Client: A phenylalanine stands out among the charged residues in a loop near the start of my target, a pentapeptide repeat-containing protein from Hyphomicrobiales.

The target sequence is: MTQAARSAAPREFKIDLSGTFIRRTDLSNADLEGADFRGADCAFVNFRGANMRDAKLDGANLRGADFTGARNLTRTQIATAIVDERTILPDDLGD

My starting design, a minibinder of 94 residues, is: NSPGNYLIKKDGIFVGIAFPDGERLTPEERRLADKLAQMLIKLAEEGKVTDENVERAKDEVQRLLDEKGIPRKLNVVFKIDPKTGNATFAIIVL

Computed backbone of the complex, before any changes:
């Protein structure tokens, strides 16, 4: 689809953090589009304002994670993750 | 015009650099992020990828940013593929 010249990133760059331990990390406002967090320990991670479009969250530990203002996050993405009463979801959770 | 996130790869070692959507890194910020990427690649080449060594590399570059008055904050996460031994790092520049 896009034939635009690359200037820095590959056309479909995707961060692979699957299975990692990133508990309490500050990822606020980061562009996490397409990032793979499946099975990662994201407890208490700061996702405030992050772009979550197409991020993979299956099996991720999201207990206490803060998604306040996160963008493009959908109900389907959260459905298979592990959340608790301390997880903060954005007001505009899609689908 | 600077695009978004980018990838540096060498011999099965991958370093993704991510920063806020709609922003771009200044040339100096990019140079320092690339410096950290090269330090991480060296750790992987030497078989020394550990939480401690990655944190030390991150802290060294963070100190350079702080000394220059650049208000970015770095976070680094990594994984090693147990089947291939390939290292993947993500540098998050906030």
């Amino acid at each position: 689809m896009t034939q635009a010249a690359r200037s820095a990133a590959p056309r479909e760059f995707k961060i692979d953090l699957s299975g990692t331990f990133i508990r309490r990390t500050d990822l606020s406002n980061a562009d996490l589009e397409g990032a793979d967090f499946r099975g990662a320990d994201c407890a208490f991670v700061n996702f405030r304002g992050a772009n979550m479009r197409d991020a993979k969250l299956d099996g991720a530990n999201l207990r206490g994670a803060d998604f306040t203002g996160a963008r493009n996050l959908t109900r389907t993405q959260i459905a298979t993750a592990i959340v608790d009463e301390r997880t903060i979801l954005p007001d505009d959770l899609g689908d | 015009n600077s695009p978004g996130n980018y990838l540096i790869k060498k011999d099965g070692i991958f370093v993704g650099i991510a920063f806020p959507d709609g922003e771009r890194l200044t040339p100096e910020e990019r140079r320092l992020a690339d410096k950290l990427a090269q330090m991480l690649i060296k750790l992987a080449e030497e078989g020394k990828v550990t939480d401690e060594n990655v944190e030390r590399a991150k802290d060294e570059v963070q100190r350079l940013l702080d000394e220059k008055g650049i208000p970015r904050k770095l976070n680094v996460v990594f994984k090693i593929d147990p089947k291939t031994g390939n290292a993947t790092f993500a540098i998050i520049v906030l």

Consultant: That is the target's F13. All the structures here, and the effect of every mutation, are computed predictions rather than measurements. Your starting sequence is our working design, the one to beat. It has no reliable placement on the target, so its residues have no contacts to assign.

Client: The first step combines I17T in the binder's second strand, F19I in the following loop, and I92L and L94D in the fourth strand. What happens?

Consultant: The variant ranks lower. Its placement is uncertain too, so contacts cannot explain the drop.

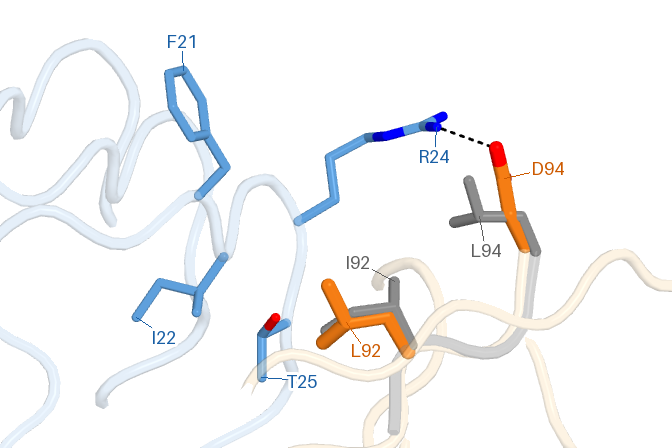
Binder mutations I92L and L94D appear near target F21, I22, R24 and T25, with the old binder laid onto the new pose, old side chains gray, new ones orange and target residues blue. Throughout, dashed lines are the polar contacts of just the one model drawn; the text follows the consensus of the predictions, so the two can differ.

Client: What about P71K, in a binder loop?

Consultant: The ranking is about the same, and we keep proline. The lysine finds no consistent partner on the target.

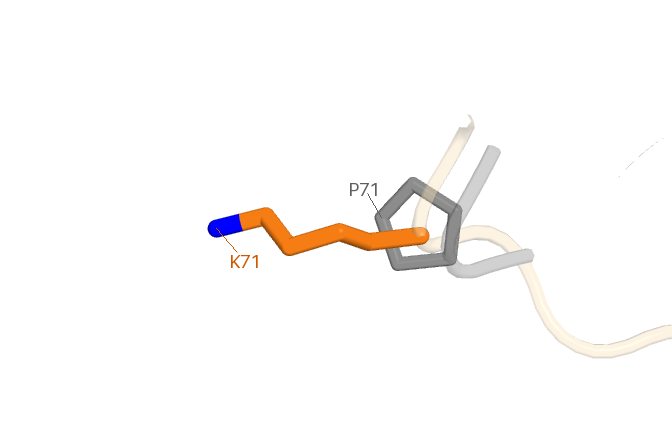
Binder mutation P71K is shown, with no target residue close enough to draw.

Client: And N75Y, in the third strand?

Consultant: Computed binding goes down. With the larger, aromatic side chain, the binder still has no dependable position.

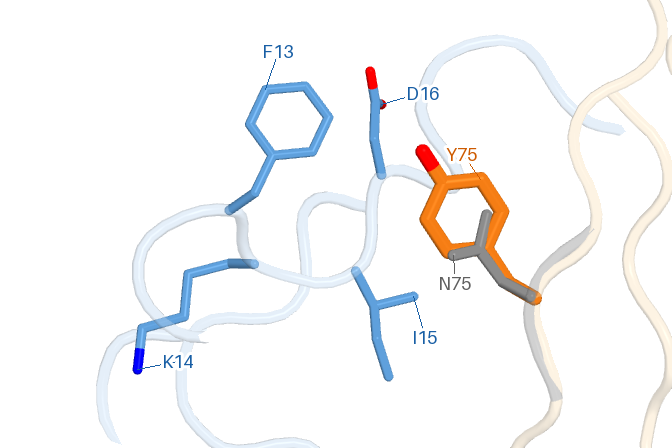
Binder mutation N75Y appears near target F13, K14, I15 and D16, with the old binder laid onto the new pose.

Client: Suppose we combine Y6F, A18R and F78H, in the first three strands, with F19N in the loop.

Consultant: That ranks below the working design. The complex remains too uncertain to say which mutation is responsible.

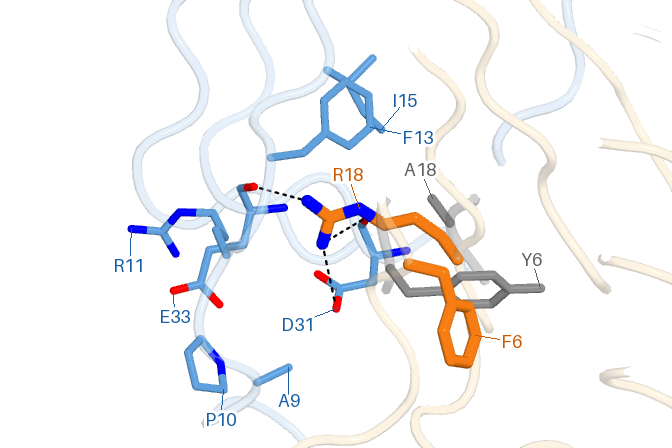
Binder mutations A18R and Y6F are shown with target residues including R11, F13, I15, D31 and E33.

Client: How about P3T and N5Y in the opening loop, with A18H and V77M in the second and third strands?

Consultant: They are predicted to destabilize the complex. No trustworthy interface emerges to suggest why.

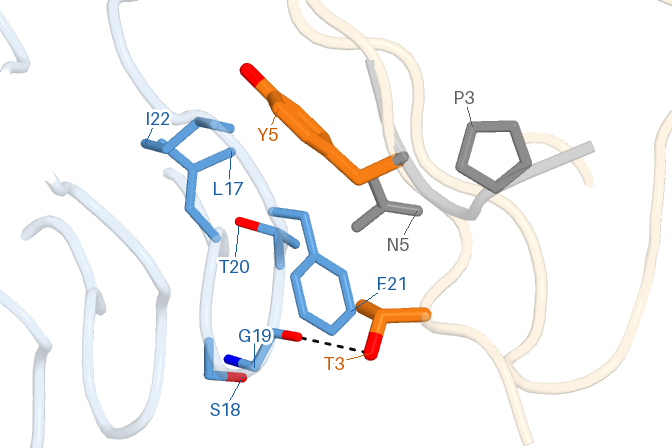
Binder mutations N5Y and P3T appear beside target L17 through I22, with the old binder laid onto the new pose.

Client: What do F14R, G16F and A18I in the second strand do, together with D21V in the following loop?

Consultant: Computed binding goes up sharply, and this becomes the working design. The binder now has a defined position. Its R14 forms a salt bridge with target D16, its F16 lies against target F13, K14, I15 and D16, and its I18 meets target I15 and L32. Binder V21 makes a backbone-to-backbone hydrogen bond with target N29 and rests against target D31, N51 and R71.

The larger side chains at 16 and 18 probably cover hydrophobic surface that glycine and alanine cannot, and removing the aspartate may relieve repulsion from target D31. Since the mutations arrive together, none can take the credit alone.

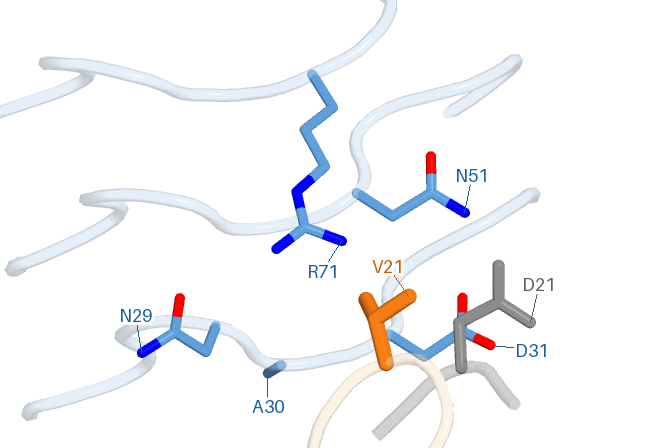
Binder mutation D21V is shown with target N29, A30, D31, N51 and R71.

Client: Next come Y6V, I8V and K9G in the first strand, plus F16L. Binder Y6 grazes target F13, binder I8 and K9 have no regular partners, and binder F16 spans target F13 through D16.

Consultant: The variant ranks far lower and has no reliable placement. Leucine may cover that stretch less well than a ring, and glycine may loosen the strand, but this step cannot separate those effects.

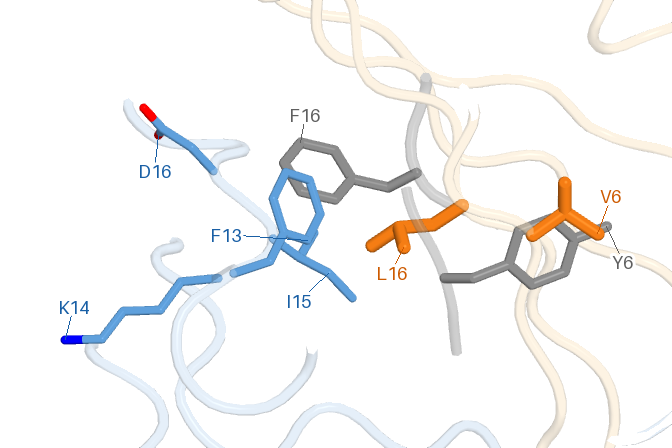
Binder mutations F16L and Y6V are shown with target F13, K14, I15 and D16.

Client: Take Y6R, F16W, V21I and A90M. Binder Y6, F16 and V21 have the contacts we described, and A90, in the fourth strand, touches target L17.

Consultant: This set is predicted to destabilize the complex greatly. The binder's position becomes uncertain again. Larger residues at 16, 21 and 90 could crowd the interface, though that is only an inference.

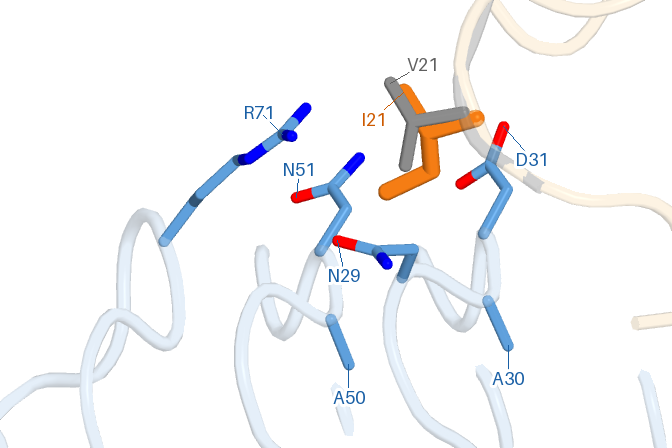
Binder mutation V21I appears near target N29, D31, N51 and R71, with the variant laid onto the earlier design's pose.

Client: What if F16Y alone adds a hydroxyl to the ring lying along target F13 through D16?

Consultant: Computed binding holds about level, so phenylalanine stays. Tyrosine still rests on target F13, I15 and D16, and hydrogen bonds to the backbone of K14 and D16. Binder K79 gains packing against target D16, while binder R14 loses its contact and salt bridge there. The gains and losses may cancel, or the shared ring may be what matters.

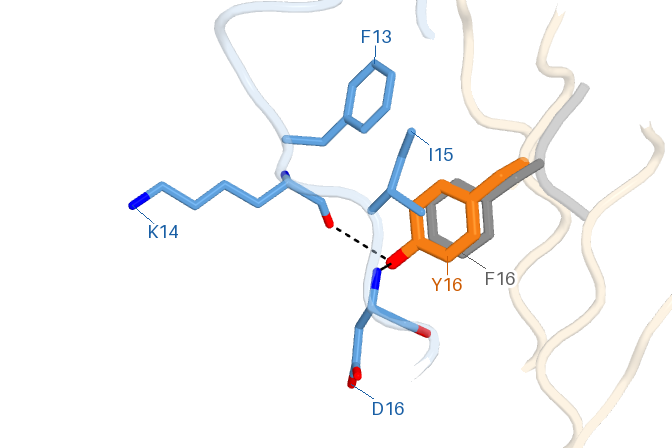
Binder mutation F16Y is shown with target F13, K14, I15 and D16.

Client: And F19L? That loop residue's backbone hydrogen bonds to the backbone of target D31.

Consultant: It ranks higher and joins the working design. Leucine keeps the same bond, and elsewhere binder N75 gains a hydrogen bond to the backbone of target D26. The local contacts do not explain the improvement; perhaps leucine lets the binder settle a little differently.

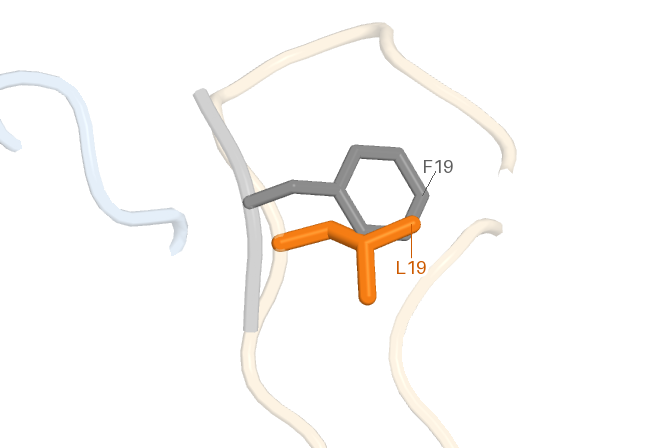
Binder mutation F19L is shown, with no target residue close enough to draw.

Client: Next door, binder P20 leans on target N29. How does P20S fare?

Consultant: Computed binding falls steeply, and the binder no longer has a clear placement. Proline restricts the backbone, so it may hold its neighbors L19 and V21 in position for their hydrogen bonds to the target.

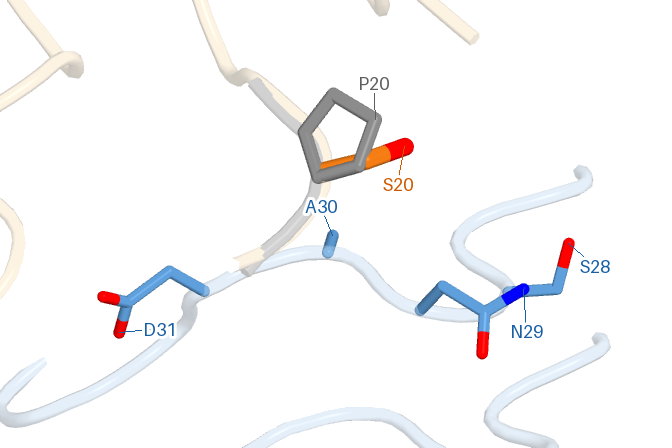
Binder mutation P20S is shown with target S28, N29, A30 and D31.

Client: Consider P3N, L7K, R14V and F16P. Binder P3 has no lasting contact, L7 in the first strand touches target F13, R14 pairs with target D16, and F16 covers its usual stretch.

Consultant: The combination ranks much lower. Binder K7 still reaches target F13, but N3 and V14 hold on to nothing, and P16 retains only target F13. Binder V77 moves from target T20 to L17, which binder A90 no longer touches. Proline at 16 is a plausible culprit, since it removes the aromatic ring and suits strands poorly, but it is not tested alone.

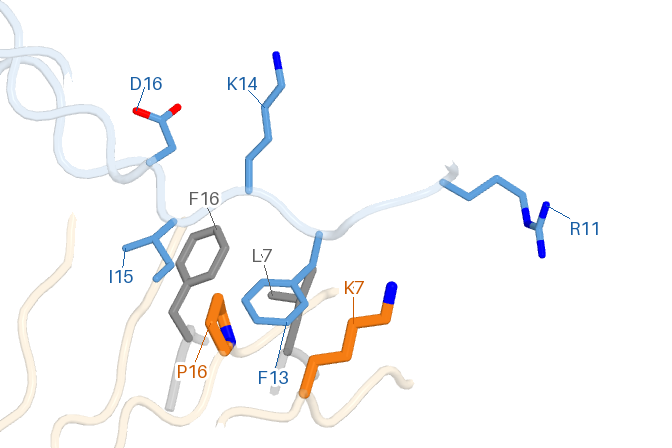
Binder mutations F16P and L7K are shown with target R11 and F13 through D16.

Client: What of S2L, P3A, P20G and K79R? Binder S2 hydrogen bonds to target D31, and binder P20 meets target N29. Binder K79, in the third strand, forms a salt bridge with target D16, hydrogen bonds to S18 and touches T20.

Consultant: They are predicted to destabilize the complex substantially. Binder L2 and A3 have no consistent partners, G20 only brushes target N29 through D31, and binder N75 lets go of target T25 and D26. Binder R79 keeps the salt bridge and the bond to the target's S18 backbone, and hydrogen bonds to T20. I would suspect the lost proline at 20, given P20S, although the other mutations may contribute.

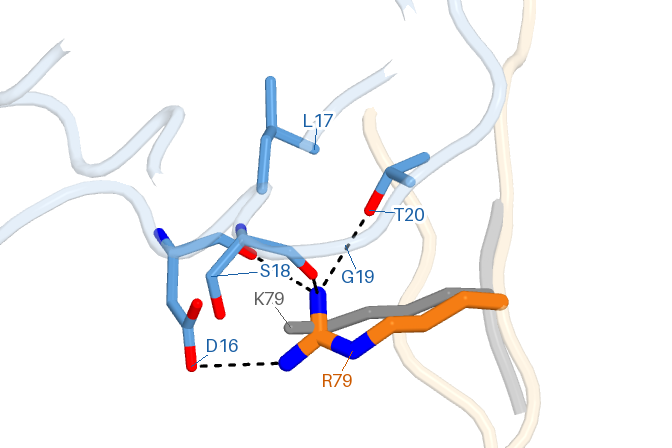
Binder mutation K79R is shown with target D16 through T20.

Client: Another step combines Y6F, F16I, L19A and F78L. Binder Y6 skims target R6 and F13, and binder F78 skims target T20. Binder F16 covers target F13 through D16, and L19 bonds to target D31.

Consultant: Computed binding goes down a long way. The binder shifts, and its I16 reaches only target F13 and I15. Its A19 keeps the backbone bond, while F6 and L78 remain marginal. Binder R14 loses target D16, and binder P20 loses target N29. Binder V77, K79 and L94 gain packing on target L17, D16 and A30, respectively, which apparently cannot compensate. Losing the ring at 16 may again be part of the cause.

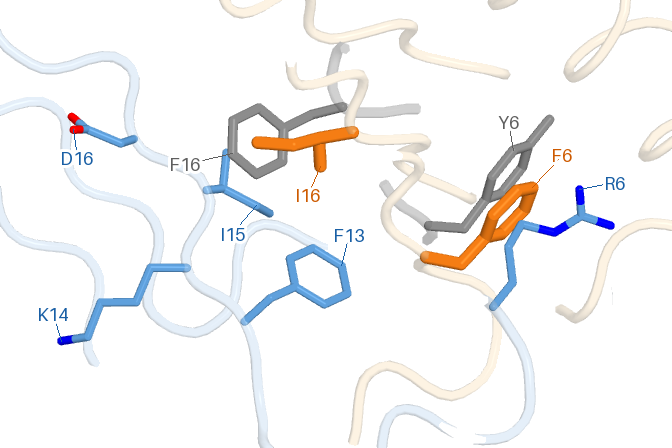
Binder mutations F16I and Y6F are shown with target R6 and F13 through D16.

Client: R14K keeps the positive charge on the residue paired with target D16. What does it do?

Consultant: The ranking hardly moves, and arginine stays. Lysine makes no persistent contact with the target, which suggests that this salt bridge contributes little.

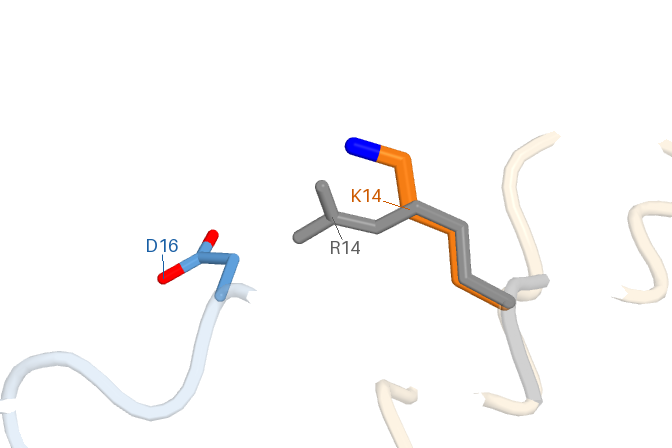
Binder mutation R14K is shown with target D16.

Client: And R24E, reversing a charge at a binder loop position with no regular target contact?

Consultant: Computed binding is essentially unchanged, so the mutation is not carried forward. Glutamate finds no partner either, which probably explains the indifference.

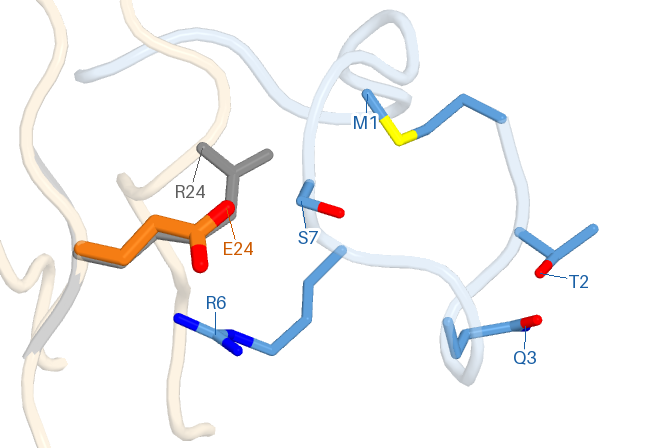
Binder mutation R24E is shown with target M1, T2, Q3, R6 and S7.

Client: Which design comes out best overall?

Consultant: The one carrying F14R, G16F, A18I, F19L and D21V. It ranks far higher than the start, and its interface is predicted with confidence.

Its sequence is: NSPGNYLIKKDGIRVFIILPVGERLTPEERRLADKLAQMLIKLAEEGKVTDENVERAKDEVQRLLDEKGIPRKLNVVFKIDPKTGNATFAIIVL

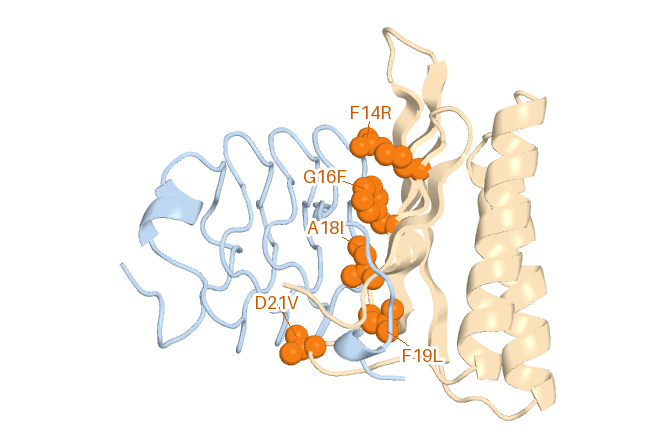
The whole final complex is shown with the target pale blue, the binder pale orange and the side chains that differ from the start as orange spheres.

Client: So what does this target want from a binder?

Consultant: The predictions favor hydrophobic cover around the target's F13 and I15, with phenylalanine or tyrosine at binder position 16, supported in this design by L7 and I18. They also favor a loop of leucine, proline and valine at binder positions 19 to 21, whose backbone bonds to target D31 and N29. Single mutations support leucine over phenylalanine at 19 and, strongly, proline over serine at 20.

The rest of the modelled interface is less well tested. Binder K79 offers a positive charge to target D16, and binder N75 a polar group to the backbone of target D26. The binder's nonpolar V77, A90 and I92 meet target I22, L17 and L27, respectively.

There is latitude for lysine at binder position 14 and for either charge at 24. The predictions argue against a more flexible residue at 20 and, with the caution that these appear only in combinations, against leucine, isoleucine, proline or tryptophan at 16 and extra bulk at 21 and 90.